Client: The target is a bacterial steroid delta-isomerase.

Target sequence: MPTHDQMVAAVHGYVNAFANNDPAAVAALFAPDATVEDPIGSPQHKGHDAILAFYTESMKTGAKLTLEGPIRTAGDYAAFAFSVSLAFKDTARIDVIDTFRFNEDGKVVEMRAYFGPNNMQGM

Starting minibinder: MTSYEIFNLIIAIVYLVEKKKGGILADDEELEREFLKLLKGVPDPEDRKQAIRIFRDIKEAAQ

The two are predicted to dock like this:
Amino acid sequence: MPTHDQMVAAVHGYVNAFANNDPAAVAALFAPDATVEDPIGSPQHKGHDAILAFYTESMKTGAKLTLEGPIRTAGDYAAFAFSVSLAFKDTARIDVIDTFRFNEDGKVVEMRAYFGPNNMQGM
Amino acid sequence: MTSYEIFNLIIAIVYLVEKKKGGILADDEELEREFLKLLKGVPDPEDRKQAIRIFRDIKEAAQ
């Protein structure tokens, strides 16, 4: 069972990887056969190579994440809200909630990102 | 457009601008022709307006 502190550290690692433009650091948070569904309702990215490719592409937008409020944890899940800025447009803002589910080793096995077009402003 | 479609459009445009900066696309006319191919997949007029705004903003930011 991952501890609260382990899950919070992973969330900060995720946010910091975007700040550092480091998609390999994001991919390292995930278990080998993890899934990413980002946004919810889209095709999942499964496994290390697909997850690394997805975050490499997403970071080309210059996305930077700002945590909004506290990181929530319950059982083996973390849920956290954040806003996204984009490098090409100063007014752009995306309001997102992510959930992470962890395995016993503290790796993310499932990531889901919740945002729709109504959460994308200033585009 | 859904958030998935908007995000994919942004990524596709970023790649086109990178190709122009790298010399694979020779000039703005080639870049615009490639963008118009992306617009073929965007039938709704309001979505096309949004796509054109995004294209212009990404292109300007890369200059």

Consultant: All structures and binding effects here come from computation, not measurement.

Client: What does I6Y+I58L do in the first trial?

Consultant: Predicted binding is greatly reduced. In the starting binder, Ile6 on helix 1 rests against target Met120, and Ile58 on helix 3 against target Phe88. The variant cannot be placed reliably on the target, so neither replacement can be singled out. The start remains the working design.

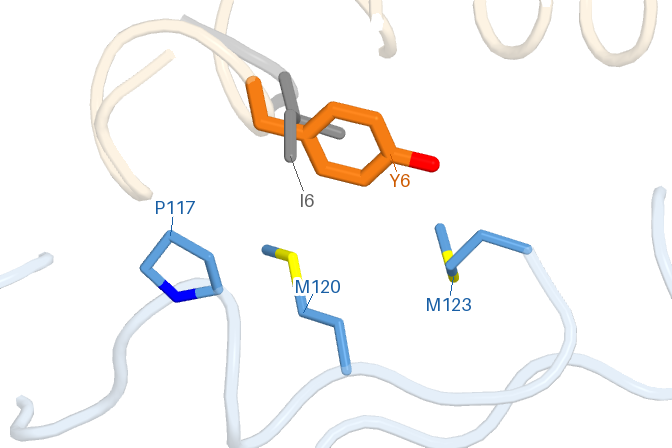
I6Y near target Pro117, Met120 and Met123, with the old side chain gray, the new one orange and target residues blue. Dashes in these pictures mark polar contacts in a single prediction; the description keeps to bonds found in a majority of the models.

Client: What about S3L?

Consultant: It is expected to hurt badly. Binder Ser3, early in helix 1, hydrogen-bonds to the backbone of target Phe115 and lies against Phe115 and Gly116. Leucine yields no dependable binding arrangement, perhaps because it is too bulky to sit so near the target backbone.

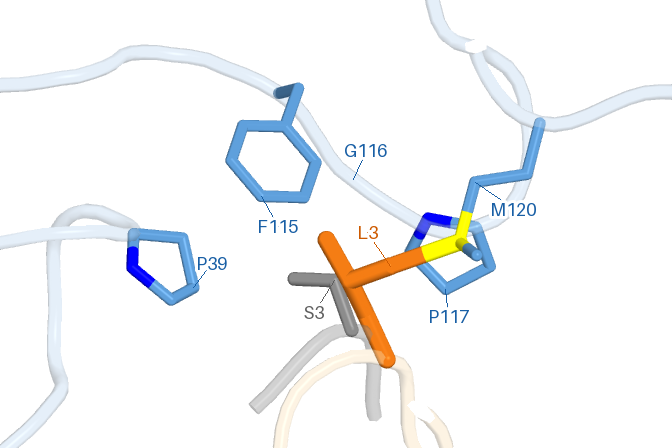
S3L beside target Phe115, Gly116 and Pro117.

Client: And V14W?

Consultant: Predicted binding is reduced. On helix 1, Val14 only grazes target Lys60, whereas tryptophan hydrogen-bonds to its backbone and leans on both Lys60 and Phe88. However, binder Ile10 loses target Thr61 and binder Ile11 loses target Glu57, suggesting that the large ring displaces its neighbors.

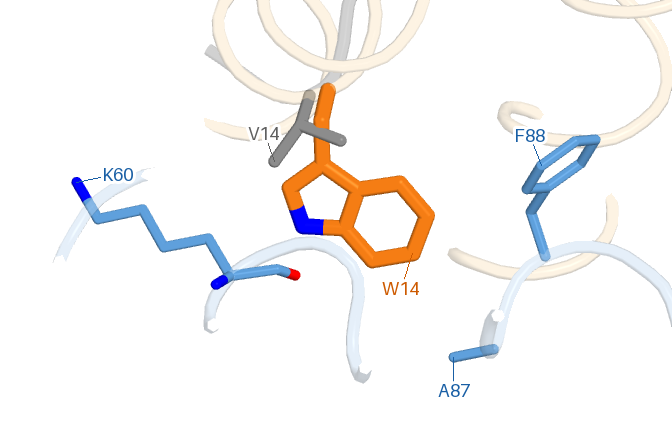
V14W with target Lys60, Ala87 and Phe88.

Client: How does I10Y+E18F fare?

Consultant: Predicted binding is sharply reduced. Both sites are on helix 1, where Ile10 touches target Thr61 and Phe88, and Glu18 forms a salt bridge with target Lys60. Phenylalanine cannot keep that charge pair and tyrosine may crowd the interface, but there is no trustworthy complex to distinguish these explanations.

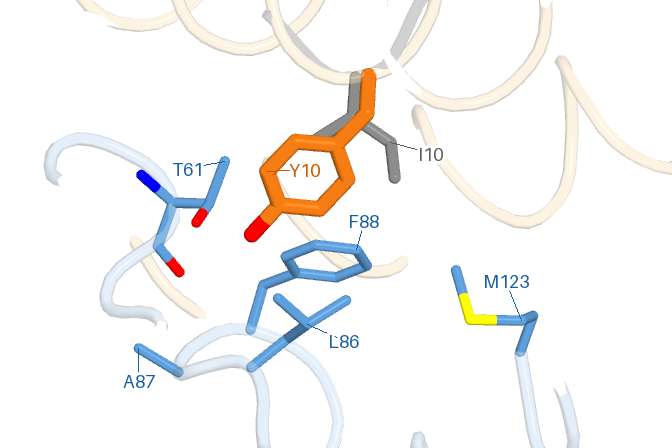
I10Y overlaid on the earlier design's pose, near target Thr61, Leu86 and Phe88.

Client: What happens with Y15R+I58W?

Consultant: This pair is expected to hurt. On helix 1, arginine trades Tyr15's hydrogen bond and packing with target Glu57 for a salt bridge. Binder Trp58 extends beyond target Phe88 to Leu86 and Lys89, but binder Ile10 and Ile54 both lose Phe88. Those losses may outweigh the added reach.

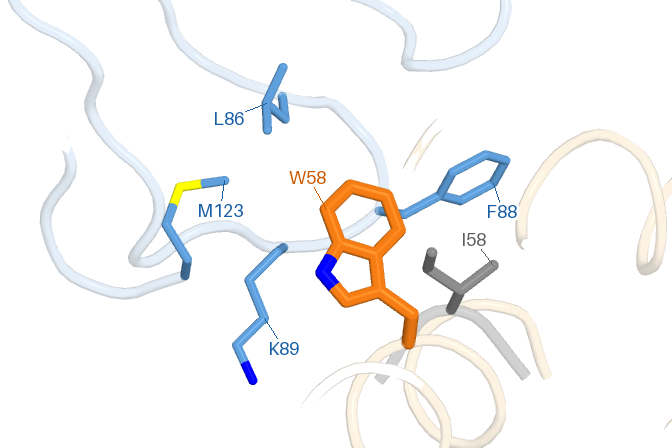
I58W among target Leu86, Phe88 and Lys89.

Client: And S3A+I6L?

Consultant: Predicted binding is improved, and this becomes the working design. Binder Ala3 gives up serine's hydrogen bond but keeps target Phe115 and Gly116 and adds Pro117. Leu6 holds target Met120 as isoleucine does, while binder Phe7 exchanges target Phe54 for Thr61 and Ile94. The helix may be seated better, though neither replacement can take the credit alone.

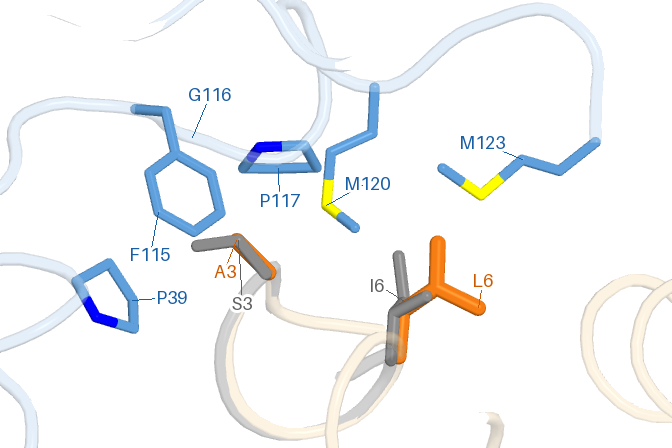
S3A+I6L with target Phe115, Gly116, Pro117 and Met120.

Client: What does I58M+A61L do from there?

Consultant: It greatly reduces predicted binding. Both helix 3 positions touch target Phe88 before and after, yet binder Asp57 loses that ring and binder Phe7 loses target Ile94. Longer side chains around Phe88 may push the binder out of place.

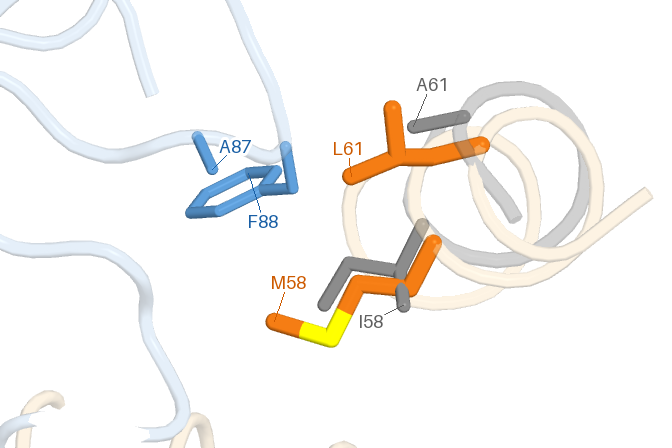
I58M+A61L beside target Ala87 and Phe88.

Client: How about L6M+Q50L?

Consultant: That is expected to hurt considerably. Binder Met6 keeps target Met120 and adds Met123, which Leu50 on helix 3 also meets more fully than glutamine does. Meanwhile, binder Ala3 loses target Pro117, and binder Phe7 loses target Thr61 and Ile94. Extra nonpolar contact at Met123 seems not to compensate.

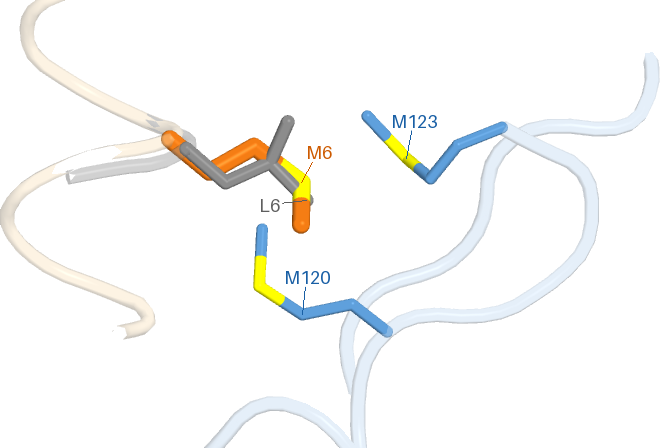
L6M next to target Met120 and Met123.

Client: What comes of I11H+A61V?

Consultant: Predicted binding is much reduced. On helix 1, Ile11 only brushes the target in the working design, while histidine settles against target Glu57 and Ser58. Binder Val61 keeps alanine's contact with target Phe88. Binder Phe7, however, leaves target Ser58, Thr61 and Ile94 for Phe54, a possibly costly shift that either replacement could cause.

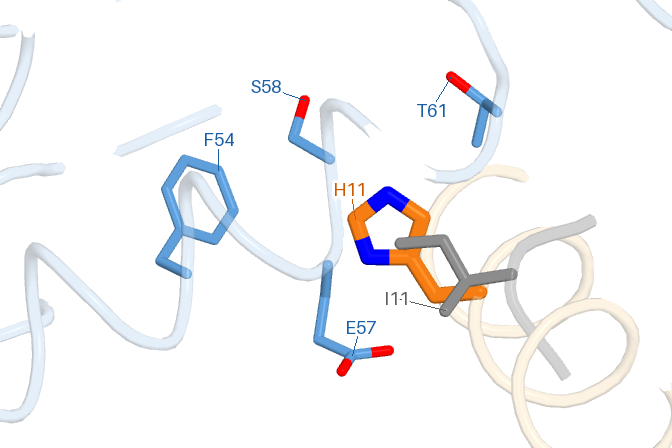
I11H near target Phe54, Glu57, Ser58 and Thr61.

Client: And F7W?

Consultant: It is expected to help, and joins the working design. Binder Trp7, on helix 1, retains phenylalanine's contacts with target Ser58, Thr61 and Ile94 and also reaches Leu86. As the sole replacement, it earns the credit: the larger ring probably fills this partly nonpolar patch more completely.

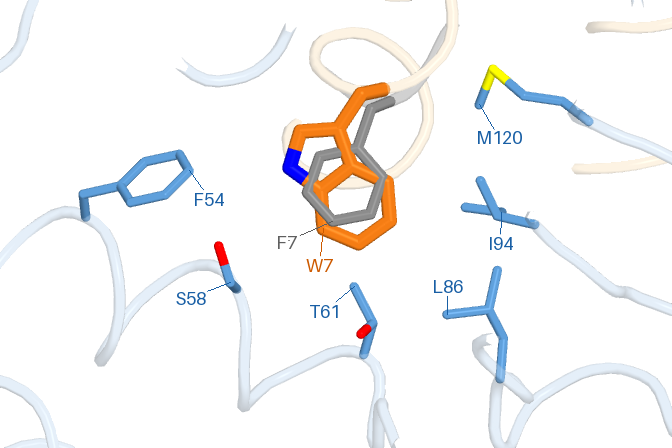
F7W among target Ser58, Thr61, Leu86 and Ile94.

Client: What does L6M do by itself?

Consultant: Predicted binding is reduced. Methionine lies against target Met120 just as leucine does, and binder Ile10 even gains target Phe88, so the contacts do not explain the result. Holding a more flexible side chain still may carry a cost.

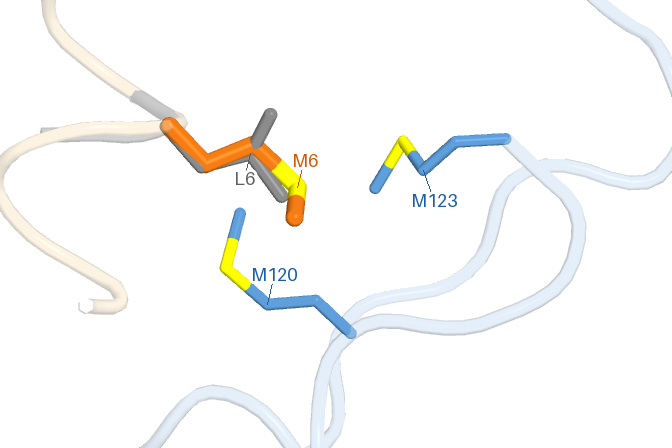
L6M with target Met120 and Met123.

Client: How does Y15N+G22A turn out?

Consultant: It improves predicted binding, and both helix 1 replacements enter the working design. Binder Tyr15 has no lasting target contact by this stage, whereas asparagine hydrogen-bonds to target Glu57 and Lys60. Binder Glu18 also gains packing against Lys60. Position 22 makes no consistent contact either way, but alanine generally favors a helix more than glycine, so both replacements may contribute.

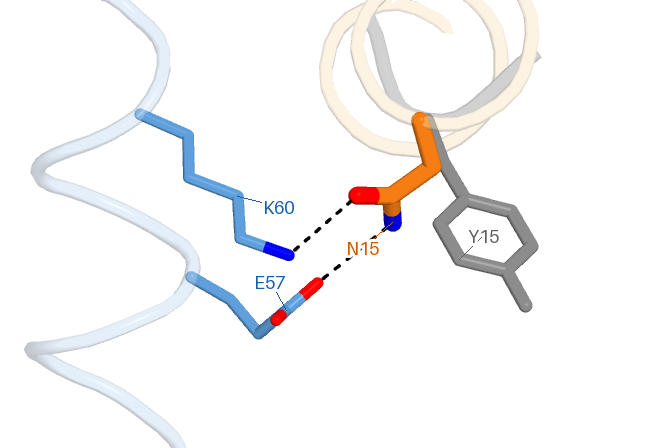
Y15N beside target Glu57 and Lys60.

Client: What about L6R+I54G?

Consultant: The pair is expected to hurt. Binder Arg6 still touches target Met120, though it brings a charge to a nonpolar neighbor. On helix 3, glycine removes Ile54's packing with target Phe88 and Met123, and binder Asp57 loses Phe88 too. Either the charge or the missing side chain could be responsible.

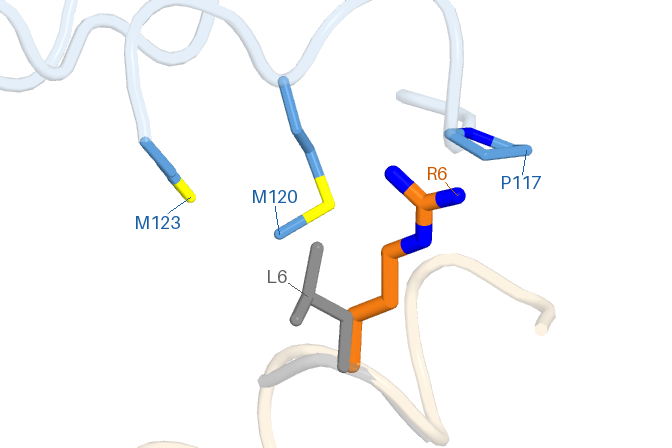
L6R near target Pro117, Met120 and Met123.

Client: And Y4F+L6Y?

Consultant: Predicted binding is reduced. On helix 1, Phe4 preserves tyrosine's contacts with the target loop at Pro39, Ser42 and Pro43. Binder Tyr6 adds target Met123 to Met120, but binder Ile54 loses Met123 and Asp57 loses target Phe88. The new ring may compete with helix 3, although the missing hydroxyl at position 4 could also matter.

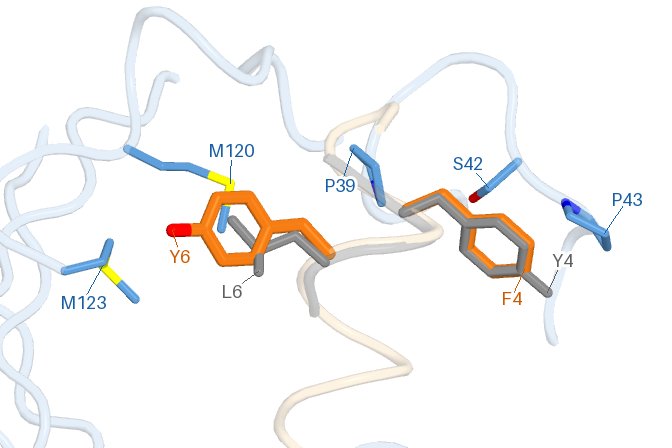
Y4F+L6Y with target Pro39, Ser42, Pro43, Met120 and Met123.

Client: What is the effect of A3L?

Consultant: Predicted binding is strongly reduced. Leucine keeps target Phe115 and Gly116 and adds Pro39 and Met120. Yet binder Tyr4, Trp7 and Glu18 lose packing with target Pro39, Ile94 and Lys60, respectively. Together with S3L, this suggests that bulk at position 3 wedges helix 1 out of position.

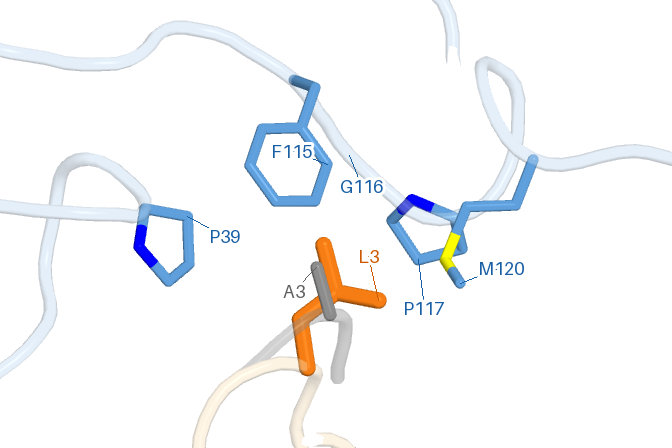
A3L among target Pro39, Phe115, Gly116 and Met120.

Client: How does Y4K+D57L compare?

Consultant: It is expected to hurt. Binder Lys4 meets the same target loop residues as tyrosine, but without a flat ring to lay against the prolines. On helix 3, Leu57 still touches target Phe88 and Lys89 but forfeits aspartate's salt bridge to Lys89. A new hydrogen bond from binder Arg53 to the backbone of target Met123 apparently falls short of compensating.

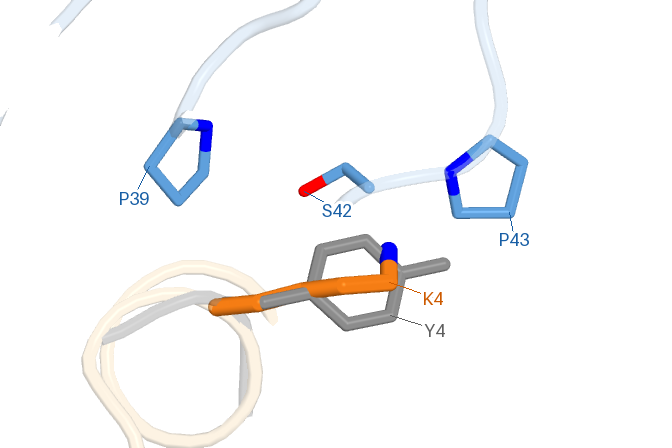
Y4K beside target Pro39, Ser42 and Pro43.

Client: And N15G+I58A?

Consultant: Predicted binding is heavily reduced. Glycine erases binder Asn15's hydrogen bonds to target Glu57 and Lys60, and binder Glu18 loses its salt bridge. Ala58 still reaches target Phe88, with less side chain to offer. Despite new contacts from binder Ile11 and Val14, the polar cluster and helix 3 packing may both be weaker.

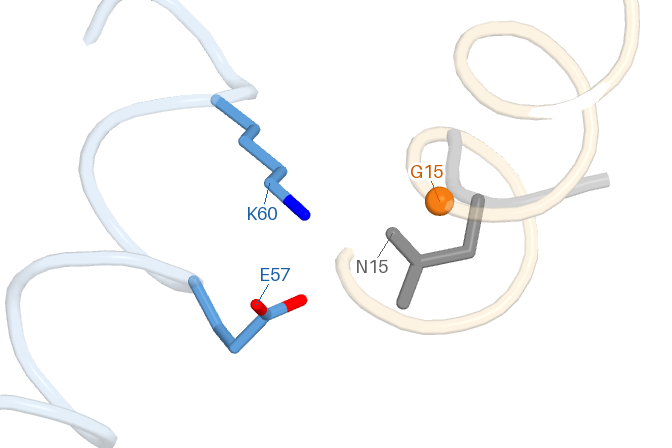
N15G with target Glu57 and Lys60.

Client: What does I10W give?

Consultant: Reduced predicted binding. Binder Ile10 now rests on target Met123, and tryptophan adds Thr61, Leu86 and Lys89. In exchange, binder Glu18 loses its packing and salt bridge with target Lys60, and binder Ile54 loses target Phe88. As with V14W, the ring seems to gain contacts at the expense of more useful ones.

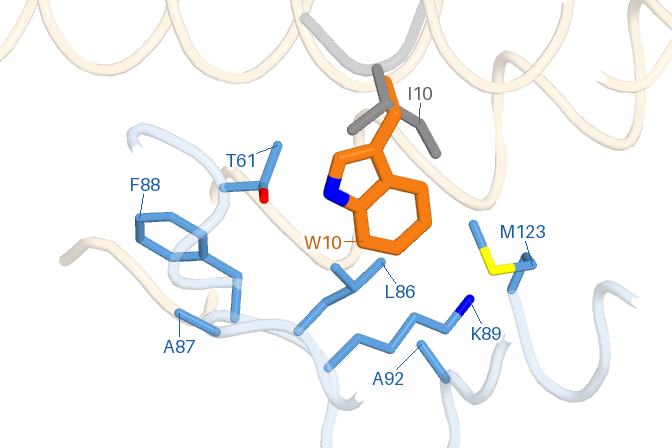
I10W among target Thr61, Leu86, Lys89 and Met123.

Client: What about A12G+L25I?

Consultant: Predicted binding is essentially unchanged. Binder position 12 in helix 1 and position 25 in a loop have no persistent target contact before or after, which fits a neutral result. Neither replacement is carried forward.

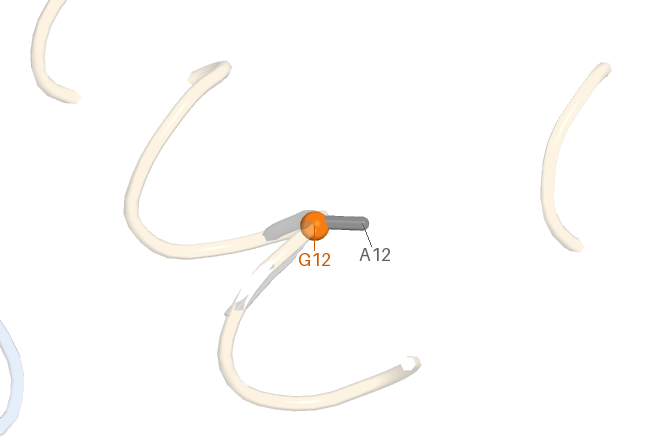
A12G, with no target residue close enough to be drawn.

Client: Which design is best overall?

Consultant: The working design carrying S3A+I6L+F7W+Y15N+G22A, whose predicted binding is greatly improved over the start and whose interface is modelled with confidence.

Final sequence: MTAYELWNLIIAIVNLVEKKKAGILADDEELEREFLKLLKGVPDPEDRKQAIRIFRDIKEAAQ

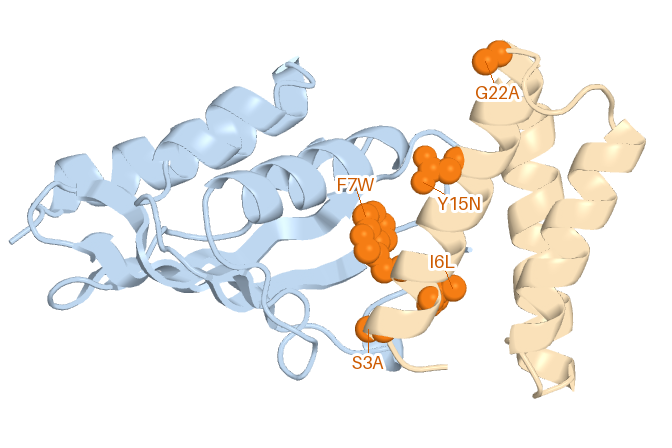
The whole final complex, with the target pale blue, the binder pale orange and side chains that differ from the start as orange spheres.

Client: So what does this target want from a binder?

Consultant: On binder helix 1, the predictions favor a small residue at position 3 against target Phe115 and Gly116, and tryptophan at 7 against target Ser58, Thr61, Leu86 and Ile94. They also favor leucine at 6 on target Met120 and moderate nonpolar side chains at 10 and 14.

Other preferences rest on paired replacements and are less certain: tyrosine at 4 against target Pro39 and Pro43, asparagine at 15 bonding to target Glu57 and Lys60, and glutamate at 18 pairing with that lysine. On helix 3, the favored arrangement has Ile54, Asp57, Ile58 and Ala61 around target Phe88, with the aspartate bridging to target Lys89.

The predictions argue against leucine at 3, methionine at 6, tryptophan at 10 or 14, and probably against losing the salt bridges or resizing the side chains around target Phe88. Added bulk is favored at position 7, where it extends the interface while the existing contacts survive.